The starting design is a 65-residue minibinder that lays two helices against dihydrofolate reductase from Bacillota. All structures and effects on binding described here come from computation, not from experiment.

Target: MQEEIKMKKVVLYIAQSLDGYIADKEGSINWFGGQGTAMIDDRTYFKFIKKIDTVIMGRHTYNQIVNESSPDSWAYQGMTSYVLTRKPRPDTDEIKFIQTDAAHLVNDLVEKGGKDIWVVGGATIVDELIKADLIDIYCIATMPIILGAGKRLFESETSEIPLRLVKSKTHDGIITSVYKRREEDDAD

Starting design: DEAEDKLYKQYKREAQKFKKKLKEVKKSKKLTKKEKKKKEKKLYKQFEQMFLYFQRQFLKLAKQQ

Folding the sequences together gives this model.
């Protein structure tokens, strides 16, 4: 008996403020961290990236990485990166520039098997995939800060999506929660 | 494994250096509020670059496995 080919899961692993923002107005990360002003030093993130072979991001996120965060070397070496952009650009071995929308790209990718897809951001790509109900796993790190303004993780126009809490943990005031989509025939 | 443990320990050391520098800026009596904000922004940018460096190293190890 042959088992079905395992489809890729689409994972949103992202940090938010207590009041639901994933970026402040200035694009700063000085609000990331625990209650002792320490940055996250939990090994969970580094274990997570071992499960990923594909990343998806928007143009603004790509530009921030290559111009500011990691200008000397690509941050996601060893993974295939898809950058959604309206501007044609030549692909590299590891970076593919795609002019289609995020939902079409995800639907094409999940059937390829292998490891999972990480939706890196920004807010527009995340919003599109949530509205389409294409996120399989929500891994949300909630930081102990209220930002008051910025880019929201969730927009008010999203349809209701029932979720099931798989696990949660706390470290230094940061709550990391993992949810999956609730299935109608789950027995628990 | 031993390689991941060693890499993680290196990351922790760099993260602690960042925490110490940030604490020194926050506690400074010589810096104005504007100067503290500028120095903190620079430190967080440097931390982001360091974090992404370690991400690349962890990805290299995962690919070898």

The binder's second helix supplies most of the interface, covering target Tyr45, Phe46 and Ile49 and reaching the loop around target Ala75. Its first helix adds Tyr8 and Tyr11 against target Phe46, and salt bridges to target Arg43 and Lys50. Each mutant alters the working design, meaning the best binder so far, and is compared with it.

The first mutant changes Phe51 to Met and Phe58 to His in the second helix. Both original rings lie against target Phe46, and Phe51 also meets target Tyr45. Taken together, the changes are predicted to disfavor binding. His58 still reaches target Phe46, but Met51 finds no lasting partner, so lost aromatic packing may be the cost.

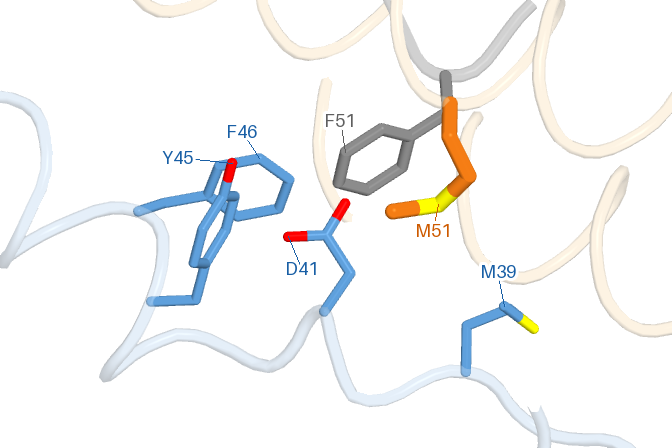
Phe51 to Met near target Tyr45 and Phe46, with the old side chain gray, the new one orange and target residues blue. In every panel, a dashed line is a polar contact in that particular model; the discussion ignores those that don't recur across predictions.

Binder Leu52, which touches target Ala75, changes to Met, while Phe58, on target Phe46, changes to Tyr. With both in place, the binder is predicted to match the working design, which is retained. Met52 shifts to target Ser69 and Ser70, and Tyr58 keeps target Phe46 while adding Lys50. These similar side chains seem to offer comparable packing.

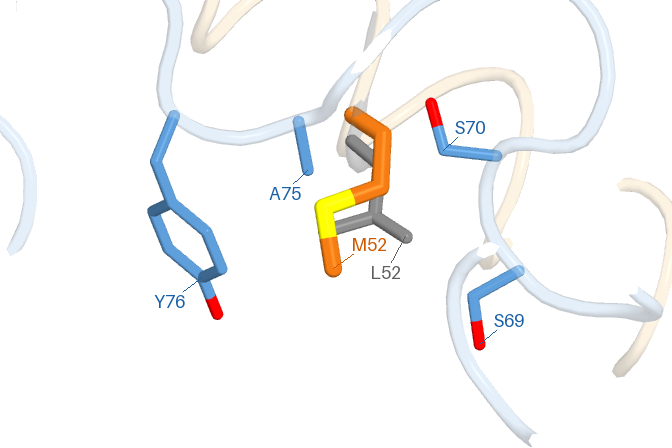
Leu52 to Met among target Ser69, Ser70 and Ala75.

The next mutant combines Phe54 to Met with Leu59 to Arg. Phe54 only grazes target Phe46, whereas Leu59 rests on target Ile49 and Met79. This binder is expected to hold the target about as well as the working design and is not adopted. Met54 packs against target Phe46, and Arg59 preserves the leucine's contacts while hydrogen bonding to the target backbone at Ile49, Ile52 and Gly78. The cost of partly burying a charge may offset those bonds.

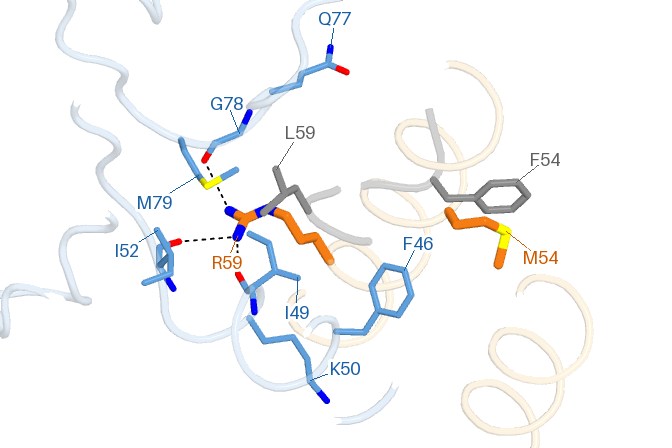
Leu59 to Arg and Phe54 to Met, with target Phe46, Ile49, Ile52, Gly78 and Met79.

Phe51 to Ile is paired with Gln55 to Phe. Binder Phe51 lies on target Tyr45 and Phe46, while Gln55 touches target Ile49 and hydrogen bonds to target Tyr45 and the Ala75 backbone. If both changes are applied, predicted binding falls sharply. No reliable bound arrangement emerges, so contacts cannot explain the result, although a bulky ring may fit poorly where a polar group sat.

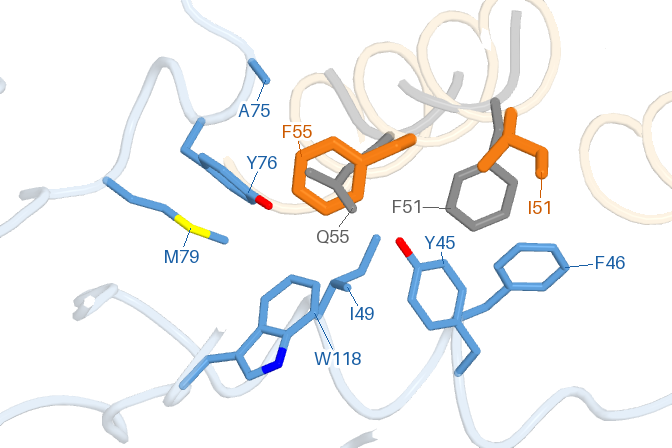
Gln55 to Phe and Phe51 to Ile, with target Tyr45, Phe46, Ile49 and Ala75.

Binder Gln55, which bridges target Tyr45 and Ala75, next changes to Thr. The prediction is a better binder, and it becomes the working design. Thr55 keeps the hydrogen bond to target Tyr45 and trades target Ile49 and Ala75 for Tyr76. Binder Phe54 now settles on target Phe46, and binder Lys19 on target Thr37, suggesting that the shorter side chain lets both helices seat more closely.

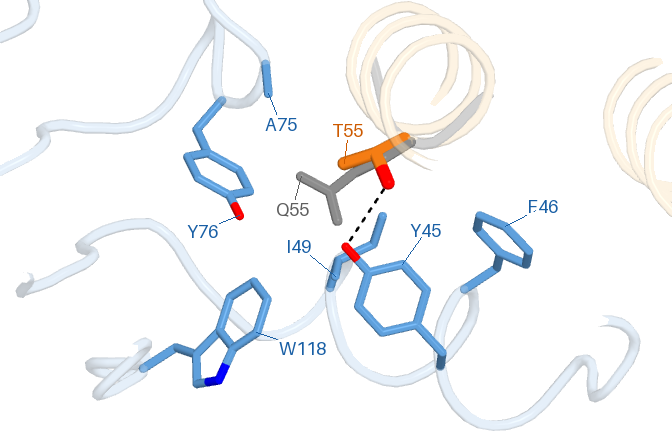
Gln55 to Thr beside target Tyr45, Ala75 and Tyr76.

The neighboring binder residue, Arg56, changes to Phe. In the working design, the arginine hydrogen bonds to target Ser70 and lies along target Ser73, Trp74 and Ala75. On its own, this change is computed to disfavor binding strongly. The binder can no longer be placed with confidence. Plausibly, a rigid nonpolar ring cannot replace a flexible hydrogen-bond donor along this loop.

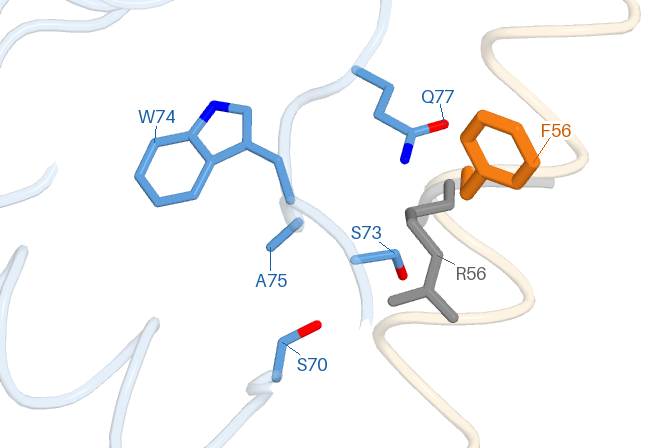
Arg56 to Phe, with target Ser70, Ser73, Trp74 and Ala75.

In the binder's first helix, Gln16, which hydrogen bonds to target Asp41, changes to Lys. With lysine in place, modelled binding equals that of the working design, and the glutamine stays. Lys16 has no persistent contact, but binder Tyr8 and Tyr11 pick up target Asp42 and binder Lys19 meets target Met39, which may compensate.

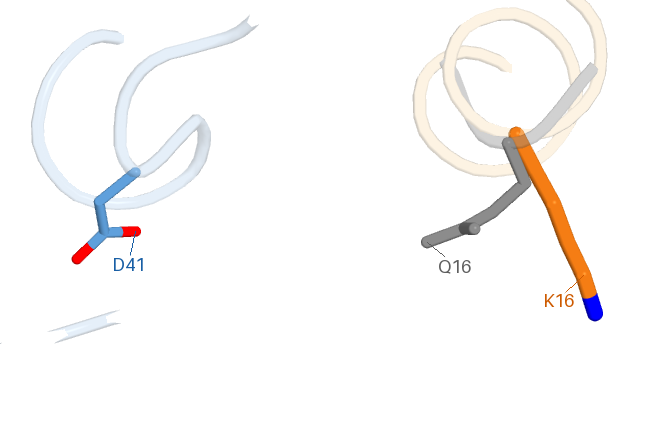
Gln16 to Lys near target Asp41.

Another mutant joins Tyr44 to Phe with Thr55 to Ser. Tyr44 hydrogen bonds to the target backbone at Asn30 and Phe32, and Thr55 engages target Tyr45 and Tyr76. The binder bearing both is predicted to stick far less well than the working design. Both new side chains only brush the target, and binder Gln49 and Arg56 lose hydrogen bonds to target Glu68 and Ser70, respectively. Removing a hydroxyl and a methyl together apparently loosens the second helix's hold.

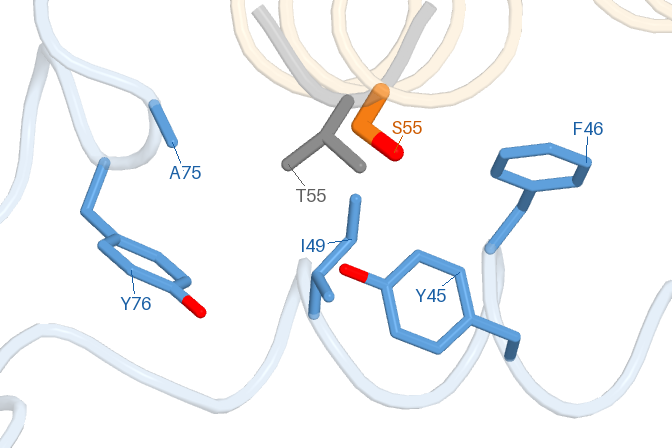
Thr55 to Ser, with target Tyr45, Phe46, Ile49 and Tyr76.

Near the binder's amino terminus, Glu4, which forms a salt bridge with target Lys50, changes to Asp. When this is applied, computed binding stays flat, so Glu4 remains. Asp4 pairs with both target Arg43 and Lys50, but such peripheral charge pairs probably gain little in competition with water.

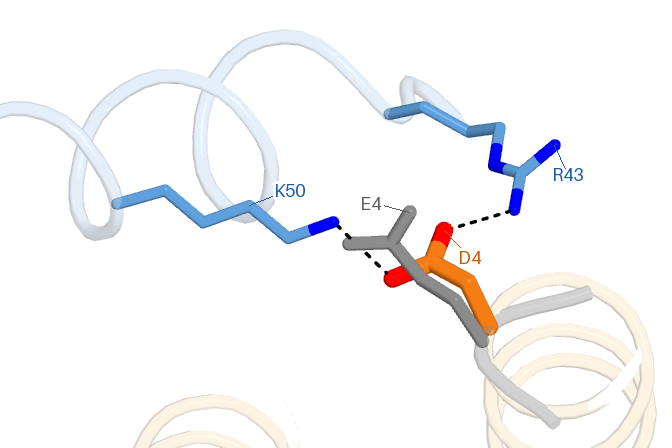
Glu4 to Asp, with target Arg43 and Lys50.

Tyr11 to Phe and Glu48 to Trp alter both binder helices. Tyr11 hydrogen bonds to the backbone of target Ile40 and touches target Asp41 and Phe46, while Glu48 hydrogen bonds to target Gln64 and Ser69. The result is a better predicted binder, and both changes enter the working design. Phe11 nestles against target Ile40, Asp42 and Phe46. Trp48 covers target Ile29 and Phe32 and hydrogen bonds to target Asn30, and binder Gln16 and Lys19 gain contacts further along that loop. Burying this hydrophobic patch plausibly helps, though neither change is tested alone.

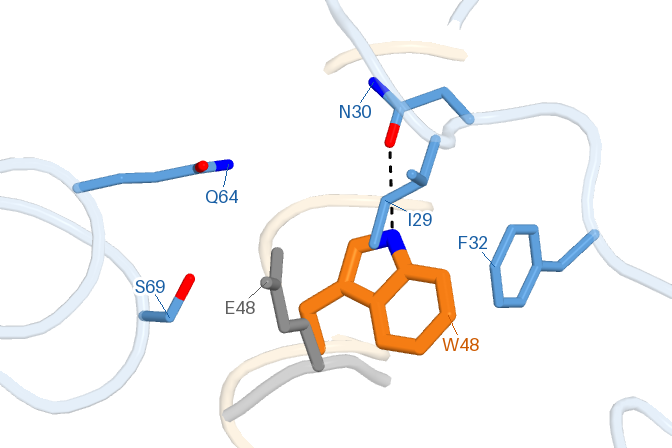
Glu48 to Trp, with target Ile29, Asn30, Phe32, Gln64 and Ser69.

Next come Lys19 to Trp and Lys37 to Arg. Binder Lys19 hydrogen bonds to the target backbone at Gly34, Gly36 and Ala38, and binder Lys37 pairs with target Glu26. Jointly, the changes appear in the prediction to weaken binding. Trp19 spreads over the loop but keeps only the hydrogen bond to target Gly36, and Arg37 loses the salt bridge. Added packing seems not to repay the lost polar interactions.

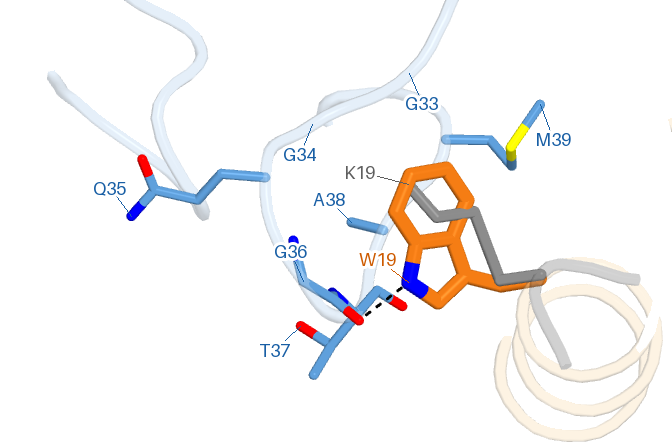
Lys19 to Trp beside target Gly33 through Met39.

Binder Phe18, which leans on target Met39 from the first helix, changes to Trp. With the larger ring, the binder is expected to underperform the working design. Trp18 still meets target Met39, so the contacts leave the decline unexplained.

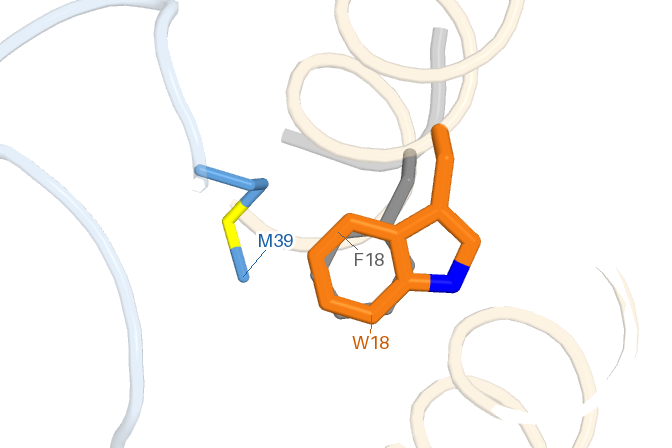
Phe18 to Trp next to target Met39.

Tyr44 to Phe now comes alone, at a stage when the binder's tyrosine simply rests against target Asn30. This mutant is predicted to bind about as well as the working design, which keeps Tyr44. Phe44 makes the same contact, so the hydroxyl seems dispensable here. That casts suspicion on Ser55 in the earlier pair, but only tentatively, because Tyr44 was then making hydrogen bonds.

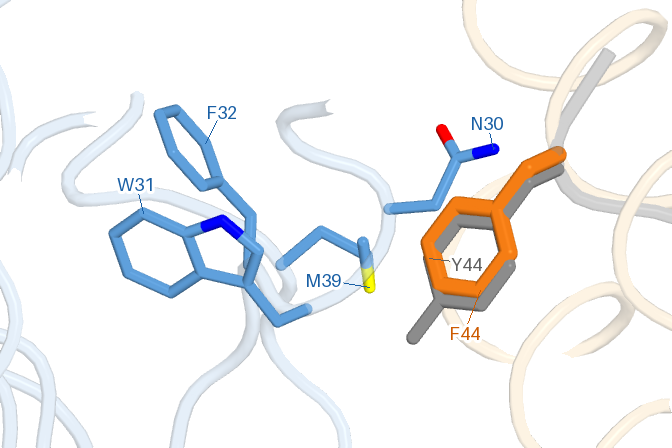
Tyr44 to Phe, with target Asn30, Trp31 and Phe32.

Trp48 to Gly is combined with Phe51 to Trp. Binder Trp48 engages target Ile29, Asn30 and Phe32, and binder Phe51 sits on target Ile40 and Tyr45. If these changes are made, predicted binding goes down. Trp51 extends to target Phe32, but Gly48 merely skims target Ser69. The relocated ring probably replaces only part of the lost packing, and glycine may also destabilize the helix.

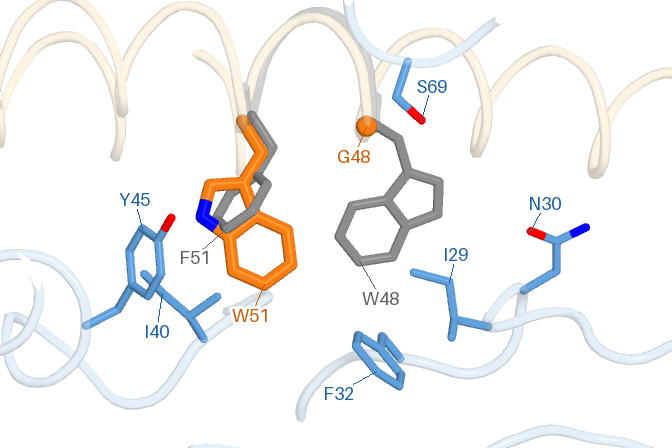
Phe51 to Trp and Trp48 to Gly, with target Ile29, Asn30, Phe32, Ile40 and Tyr45.

Phe11 to Tyr is paired with Phe58 to Met. Both binder rings contact target Phe46, and Phe11 also reaches target Ile40 and Asp42. The prediction is a poorer binder than the working design. Each new side chain touches only target Phe46. Reduced packing at position 11 or the missing ring at 58 could be responsible.

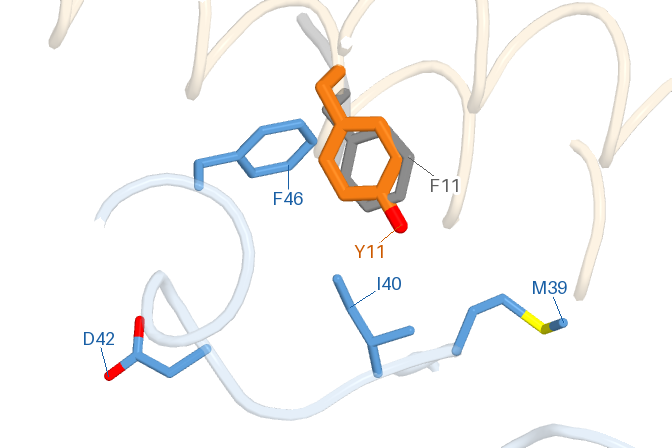
Phe11 to Tyr near target Ile40, Asp42 and Phe46.

The best design overall carries Tyr11 to Phe, Glu48 to Trp and Gln55 to Thr. Its interface is modelled with confidence, and it is predicted to bind far better than the starting design.

Final design: DEAEDKLYKQFKREAQKFKKKLKEVKKSKKLTKKEKKKKEKKLYKQFWQMFLYFTRQFLKLAKQQ

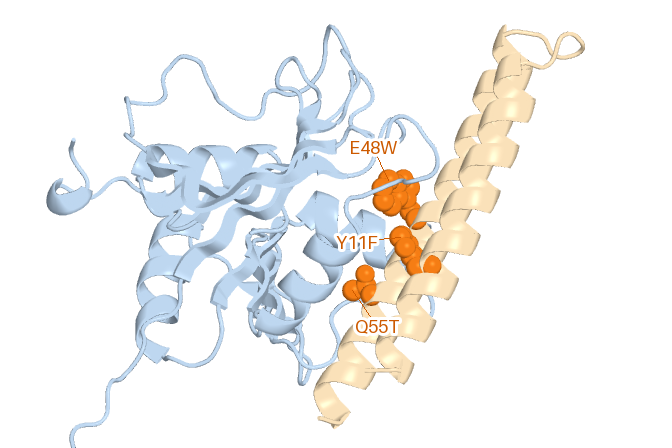
The whole final complex, with the target pale blue, the binder pale orange and the side chains that differ from the start as orange spheres.

For this target, the predictions favor an aromatic center bordered by hydrogen-bond donors. Binder Phe11, Phe51 and Phe58 cover the surface formed by target Ile40, Tyr45 and Phe46, and binder Trp48 extends that cover to target Ile29 and Phe32. Binder position 55 does best with threonine, which is compact and branched yet still bonds to target Tyr45. Along the target's loops, the favored residues are the long, flexible donors Lys19 and especially Arg56 of the binder. The predictions argue against Phe at binder position 56 and Trp at 18. Less certainly, since they come from paired changes, they also argue against Trp at 19, Gly at 48, nonaromatic residues at 51, His or Met at 58, and Phe or Ser at 55. Additional polar contacts at the rim bring no clear predicted gain.